# Nanobody variants against a DUF3024 domain-containing protein

The starting design is a 121-residue nanobody (VHH) that the predictions cannot place reliably on its target, a DUF3024 domain-containing protein from Oceanospirillales. All structures here are computed, and effects on binding are inferred from the modelled interfaces rather than measured.

Target sequence: MDKKISANPALLSLSEVASDAHLRIQQDFADINPVIGVMQGMRRMGIPADVMSIDCLQTRKRILIVLHDEHPGLIQYQYTFIDQDPGDDYQAVKNTDFNADVLYHWISEYFMK

Starting design: QVQLVETGGGLVQPGGSLRLSCTASGFTFKVLVLNWVRQAPGKGLEWLSGIFQPIDAKYYADSVKGRFTISRDNAKNTLYLQMNSLQPDDTAVYFCARVVLGAGGLFRTYWGQGTQVTVSS

The two are predicted to dock like this:
């Protein structure tokens, strides 16, 4: 399998939102520094999706976000843990309803210590 | 540490069937993708099938669509590959591979030892 991954507008937009939300979290919460990861390598295995993880390393909590090509207007997400398999109980929000304020609230409400 | 063990390989006649199993050692683990990959004699690795865990979606290479079925049993921590209508060019070592999304999005692949499948006319 070779690299066939290119910039995805939905992923670029999500990444900008994540950067903005992360900055606001760092400004408002001195002891929270979420770690953001992006995974595009599944496309080499024929899987048409990108994944973003937003991790709290202290509590092992994870927000897992999936952008699947067959659902191009949706952001699918779940609240989970770094040490667990993802579950089947994904929630969805439209791209047009998703922004840094929304993600800030997901992070602050789920990761609060 | 996750360790993967494939079983169920063997010798089979053309048109026959086999079911491969891949069992992880009994620890809870983070899994993003479960895969089957094979390597025929003198050839490179060929991806066959995978489960994308976040949405429980199953994918197949064109070479095996309709003949092979991927599945898993979470209670047994086991991945399966049901192989039907086997032909001599399916002869290969079959590996399972698990892709784990670690902290900070670090991507790790764990491979099994492989199991030999031989289809002999």
């Amino acid at each position: 399998m070779d690299k066939k991954i290119s910039a995805n507008p939905a992923l670029l937009s999500l990444s900008e939102v994540a950067s903005d939300a992360h900055l606001r979290i760092q400004q408002d919460f001195a002891d929270i520094n979420p770690v953001i990861g992006v995974m595009q390598g599944m496309r080499r295995m024929g899987i048409p999706a990108d994944v973003m993880s937003i991790d709290c390393l202290q509590t092992r909590k994870r927000i897992l976000i999936v952008l699947h090509d067959e659902h191009p207007g949706l952001i699918q997400y779940q609240y989970t843990f770094i040490d667990q398999d993802p579950g089947d109980d994904y929630q969805a929000v439209k791209n047009t309803d998703f922004n840094a304020d929304v993600l800030y609230h997901w992070i602050s409400e789920y990761f609060m210590k | 540490q996750v360790q993967l063990v494939e079983t169920g390989g063997g010798l089979v006649q053309p048109g026959g069937s086999l079911r491969l199993s891949c069992t992880a050692s009994g620890f809870t683990f983070k899994v993003l993708v479960l895969n089957w990959v094979r390597q025929a004699p003198g050839k490179g690795l060929e991806w066959l099938s995978g489960i994308f865990q976040p949405i429980d979606a199953k994918y197949y290479a064109d070479s095996v669509k309709g003949r092979f079925t991927i599945s898993r049993d979470n209670a047994k921590n086991t991945l399966y590959l049901q192989m039907n209508s086997l032909q001599p060019d399916d002869t290969a070592v079959y590996f399972c591979a698990r892709v784990v999304l670690g902290a900070g999005g670090l991507f790790r692949t764990y491979w099994g030892q492989g199991t030999q499948v031989t289809v002999s006319s």

Residues are numbered sequentially along each chain, not by an antibody scheme. Each round makes one mutation in the current lead, the best binder so far.

## Positions in CDR1 and CDR3

Round 1 makes T28N in CDR1, where the unsettled pose leaves T28 without assignable contacts. The mutation likely leaves predicted complex formation unaffected. Exchanging one small polar residue for another yields no dependable pose, and the starting design remains the current lead.

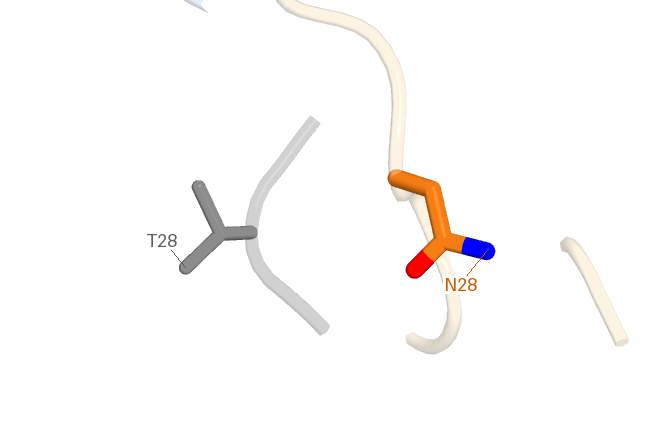
T28N, with the old binder laid onto the new pose, the old side chain gray and the new one orange; target residues, blue in other close-ups, are too distant to be drawn. Throughout, dashed lines are the polar contacts of just the one model drawn; only those that persist from model to model count as bonds in the text.

Round 2 makes A103T in CDR3, where A103 likewise has no known partners. Predicted affinity stands above that of the current lead, and the mutation is kept. The binder now has a defined pose, with T103 against target L57 and I82. Its compact, branched side chain may reach this hydrophobic pair better than alanine does.

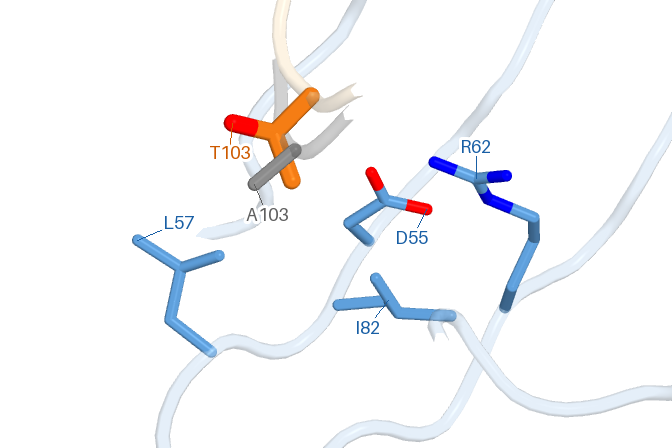
A103T with target D55, L57, R62 and I82.

Round 3 makes T103Q, replacing the threonine that meets target L57 and I82. Predicted binding moves sharply downward. The pose becomes uncertain again, suggesting that a long, flexible amide suits this spot poorly, and T103 stays.

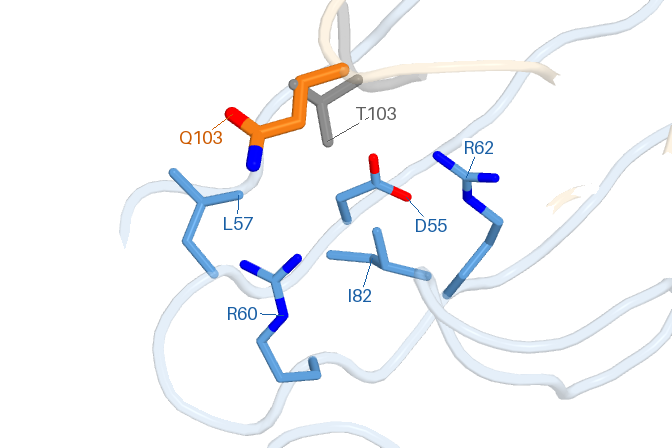
T103Q with target D55, L57, R60, R62 and I82.

## Side chains of CDR1 and CDR2

Round 4 makes V33W in CDR1, where valine rests against target M42 and I47. In comparison to the current lead, the variant shows a loss of predicted affinity. W33 adds target M45 and binder P54 gains target Y90, but binder W47 loses its hydrogen bond to the M45 backbone, and binder K30 leaves target R62 and P86. The bulky ring probably shifts the binder, and V33 stays.

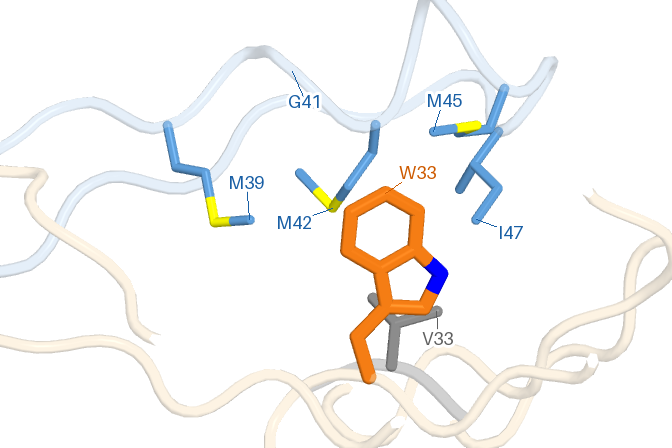
V33W with target M39, M42, M45 and I47.

Round 5 makes I55V in CDR2, shortening a side chain that contacts target H68 and Y90. Modelled complex formation is likely unaffected, and I55 stays. V55 only grazes target H68 and Q76. Binder F52, P54 and T103 gain target H68, Y90 and V35, respectively, while binder K30 and P54 lose target P86, and K30 moves away from target R62. These shifts may roughly cancel.

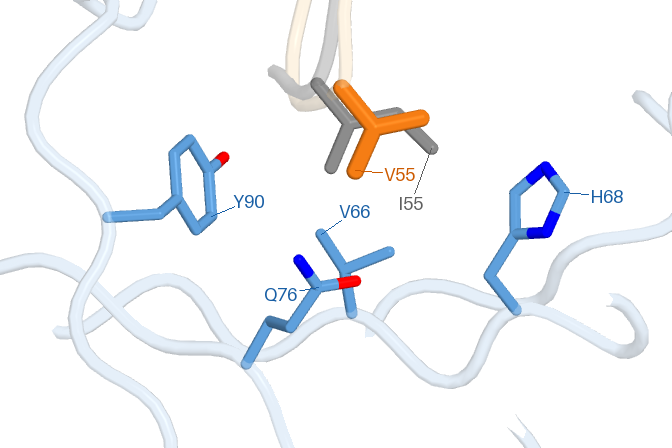
I55V with target V66, H68, Q76 and Y90.

Round 6 makes Q53L in CDR2, where glutamine has no persistent target partner. Computed affinity stands above that of the current lead, and L53 is carried forward. Leucine meets the ring of target P86, a nonpolar contact that plausibly explains the gain. Binder K30 also leaves the similarly charged target R62, although binder W47 loses its hydrogen bond to the target M45 backbone.

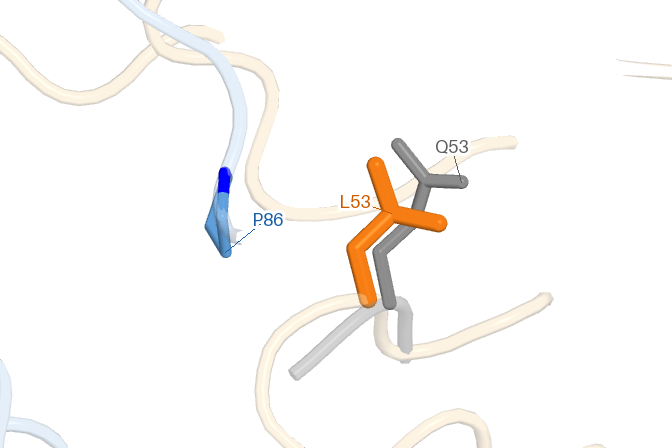
Q53L with target P86.

Round 7 makes F52V in CDR2, where the ring lies against target I47, A49, V51 and V66. The direction for predicted binding is steeply downward. No reliable pose remains, probably because valine is too small to span this hydrophobic patch, and F52 stays.

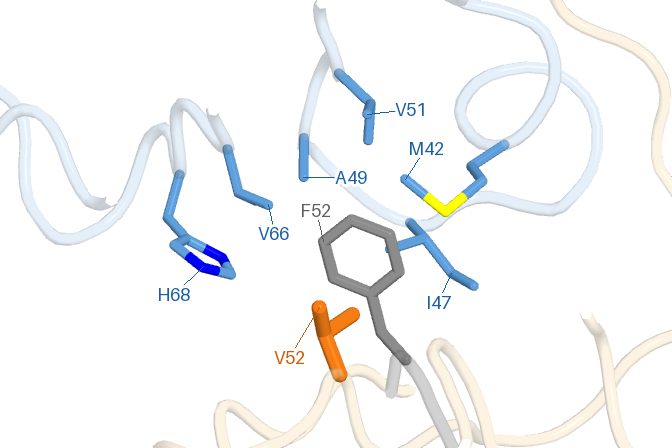
F52V with target I47, A49, V51 and V66.

## Contacts across the three binder loops

Round 8 makes T103N at the CDR3 contact with target L57 and I82. Compared with the current lead, the variant shows a large loss of predicted affinity and is set aside. Like the glutamine variant, it cannot be placed with confidence. Asparagine is close to threonine in size, so threonine's branching and methyl group appear to matter.

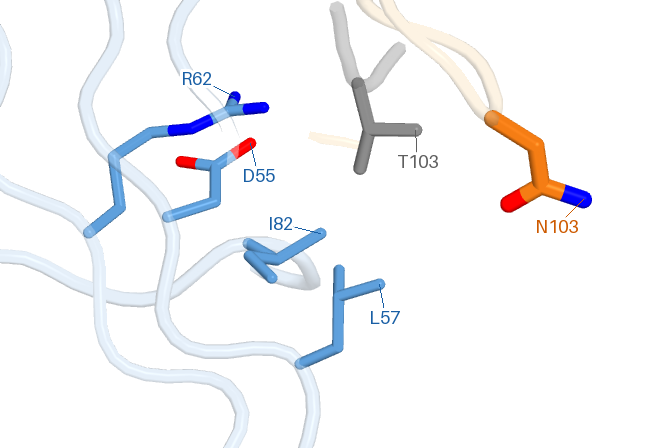
T103N, laid onto the earlier design's pose, with target D55, L57, R62 and I82.

Round 9 makes L32W in CDR1, where leucine touches target M39 and M42. The mutation is predicted to strongly disfavor complex formation. The binder has no settled position, which suggests that the indole is too bulky for the space beside these methionines. L32 stays.

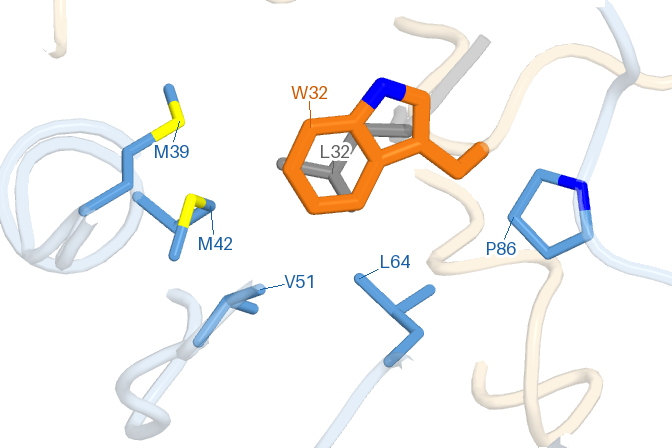
L32W, laid onto the earlier design's pose, with target M39, M42, V51, L64 and P86.

Round 10 makes Y59R in CDR2, where tyrosine lies against target I47 and P48 and hydrogen-bonds to target H68. Expected affinity stands far below that of the current lead. The pose is no longer dependable, perhaps because a flexible, charged chain cannot replace a ring on this nonpolar surface. Y59 stays.

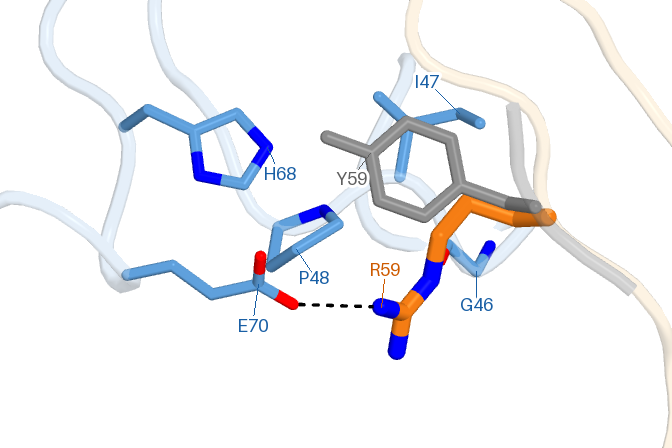
Y59R with target I47, P48, H68 and E70.

Round 11 makes G105H in CDR3, where glycine brushes target G37, V38 and S53. Computed binding heads sharply downward, and the mutation is dropped. No trustworthy pose emerges, possibly because the loop passes too close to the target strand to admit a ring.

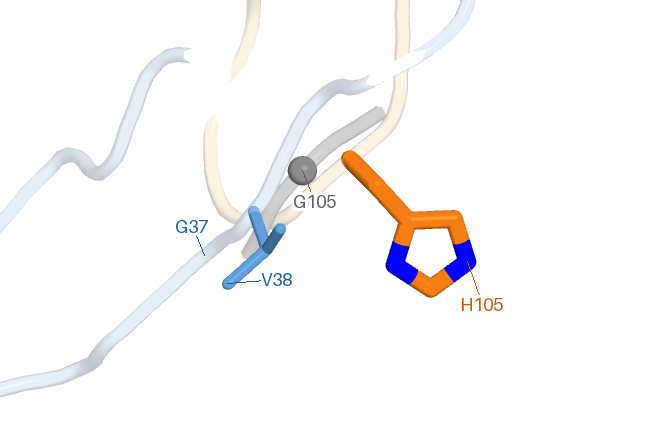
G105H with target G37 and V38.

Round 12 makes G105I at the same light contact with target G37, V38 and S53. Relative to the current lead, the variant shows a large loss of modelled affinity. Its placement is also unresolved. Since polar and aliphatic replacements fare alike, the position probably needs glycine's small size or backbone freedom, and G105 stays.

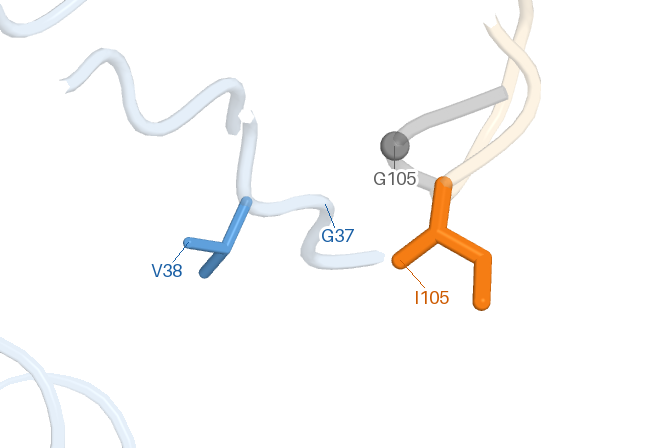
G105I with target G37 and V38.

## Along the target's acidic loop

Round 13 makes K30G in CDR1. The lysine contacts target I82 and D83, while its backbone hydrogen-bonds to target D85 and the Q84 backbone. The mutation is predicted to strongly favor complex formation and joins the current lead. G30 keeps only the D85 bond, so the contacts do not explain the gain. Glycine may let the loop settle with less strain.

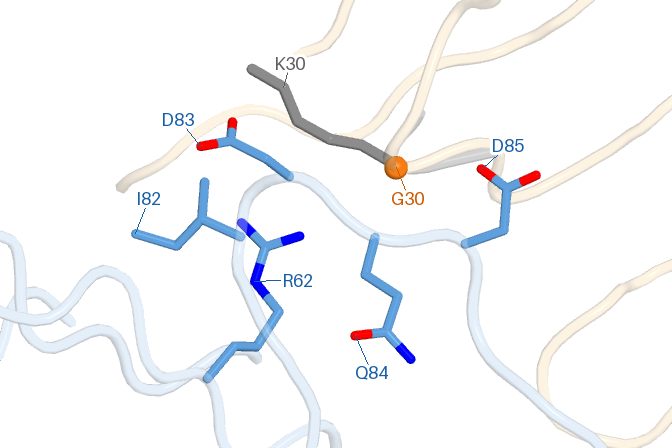
K30G with target R62, I82, D83, Q84 and D85.

Round 14 makes D56G in CDR2, where aspartate has no consistent target contact. Predicted affinity stands level with that of the current lead. G56 just skims target D88, suggesting that the position contributes little, and D56 stays.

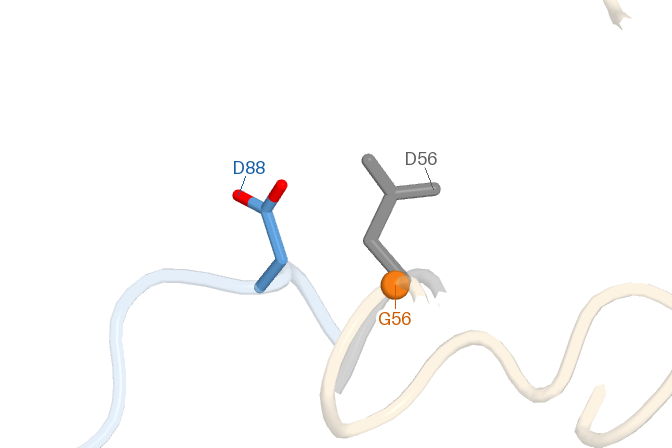
D56G with target D88.

Round 15 makes F29K in CDR1, where the ring leans on target D83 and Q84. Predicted binding moves in neither direction, and F29 stays. K29 makes only glancing contact with target D83 and D85, so any attraction to these acids may merely offset the lost ring contacts.

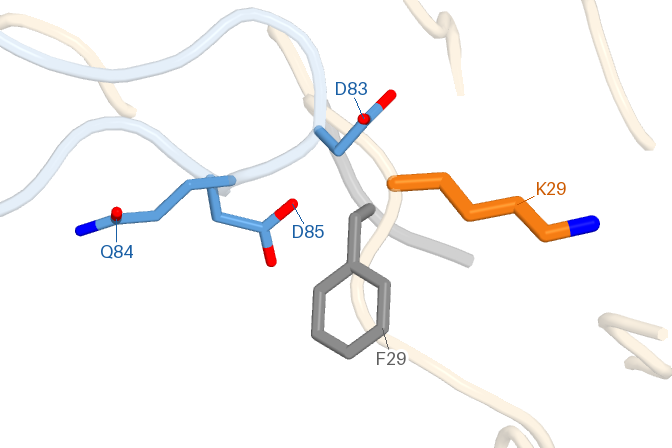
F29K with target D83, Q84 and D85.

## The target's strands and neighboring loops

Round 16 makes Y59F, removing the hydroxyl from a residue that contacts target I47 and P48 and hydrogen-bonds to target H68. In comparison to the current lead, the variant shows essentially no change in predicted affinity, and Y59 stays. F59 touches all three residues without the hydrogen bond, and binder L101 loses its backbone bond to target R62. Taken with Y59R, this suggests that the ring matters more than the hydroxyl.

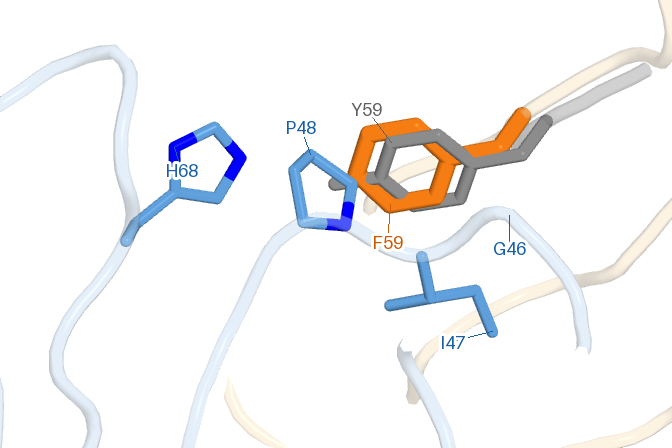
Y59F with target G46, I47, P48 and H68.

Round 17 makes P54L in CDR2, where proline contacts target L64, V66 and P86 and forms a backbone hydrogen bond to target Q78. The mutation is expected to strongly disfavor complex formation, and P54 stays. L54 touches all four residues but loses that bond, while binder W47 regains its bond to the target M45 backbone. Proline's rigidity may hold CDR2 in a shape that leucine cannot maintain.

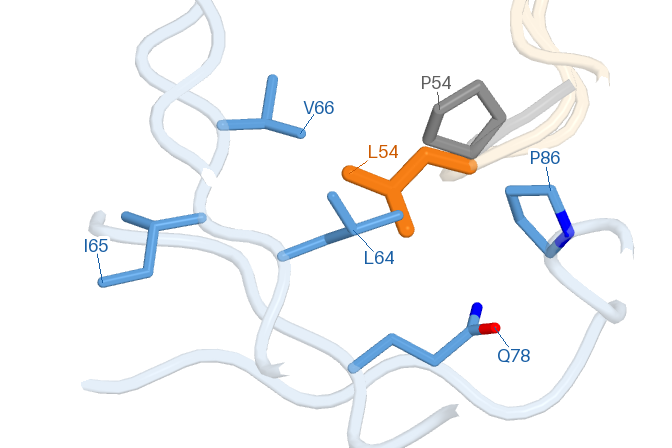
P54L with target L64, V66, Q78 and P86.

Round 18 makes I55E, replacing the isoleucine beside target H68 and Y90. Modelled affinity stands below that of the current lead, and I55 stays. E55 touches and hydrogen-bonds to H68 but loses Y90. Binder P54 also loses its bond to target Q78, and binder F29 its contact with target Q84. Since valine is tolerated, the site seems to prefer a nonpolar, branched residue.

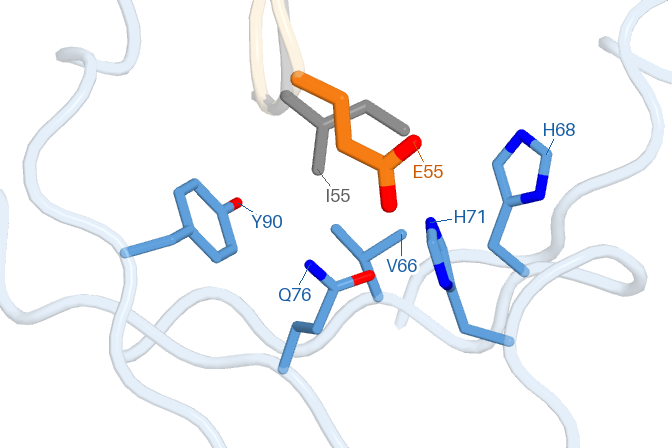
I55E with target V66, H68, Q76 and Y90.

Round 19 makes F29G, removing the CDR1 ring that rests on target D83 and Q84. The direction for predicted binding is upward, and the mutation is kept. G29 lightly touches target I82 through D85, and binder G30 gains a backbone-to-backbone hydrogen bond with target Q84. Because lysine brings no gain here, the benefit probably comes from glycine's flexibility or small size.

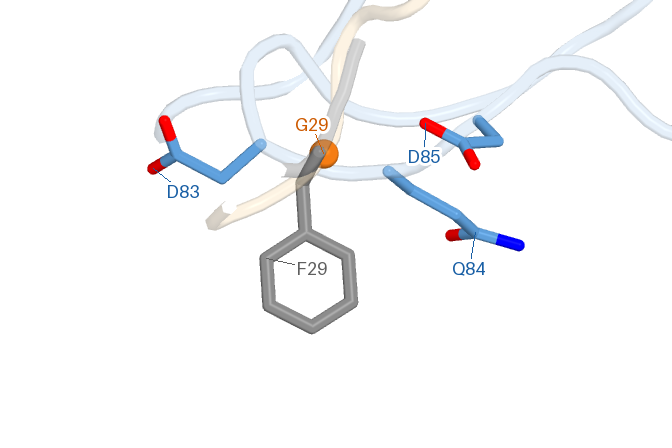
F29G with target D83, Q84 and D85.

## The whole interface

The best design overall carries F29G, K30G, Q53L and A103T. Its predicted binding is far better than that of the starting design, and its interface is modelled with confidence.

Final design: QVQLVETGGGLVQPGGSLRLSCTASGFTGGVLVLNWVRQAPGKGLEWLSGIFLPIDAKYYADSVKGRFTISRDNAKNTLYLQMNSLQPDDTAVYFCARVVLGTGGLFRTYWGQGTQVTVSS

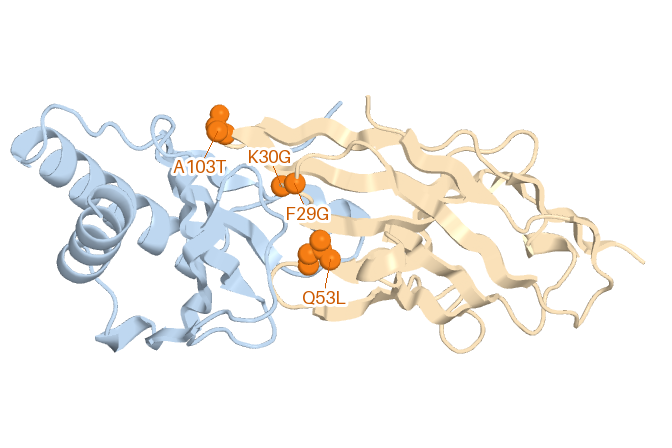
The final complex, with the target pale blue, the binder pale orange and the side chains that differ from the start as orange spheres.

The predictions favor a binder that covers the target's hydrophobic helix and strand surfaces with closely fitted nonpolar side chains. In CDR1, medium-sized L32 and V33 suit the area around target M39, M42 and I47. In CDR2, the preference is for aromatic rings at 52 and 59, leucine at 53 against target P86, proline at 54, and isoleucine or valine at 55. In CDR3, threonine at 103 suits target L57 and I82. Binder W47, V99, L101 and F107 also contact target methionines, but their contributions are untested.

Along target I82 to D85, the predictions favor glycine at binder positions 29 and 30, with backbone hydrogen bonds from binder G30 and V31 holding the loop. Glycine is also preferred at binder position 105. The binder changes they disfavor are tryptophan at 32 or 33, a small residue at 52, leucine at 54, glutamate at 55, arginine at 59, amides at 103 and bulk at 105.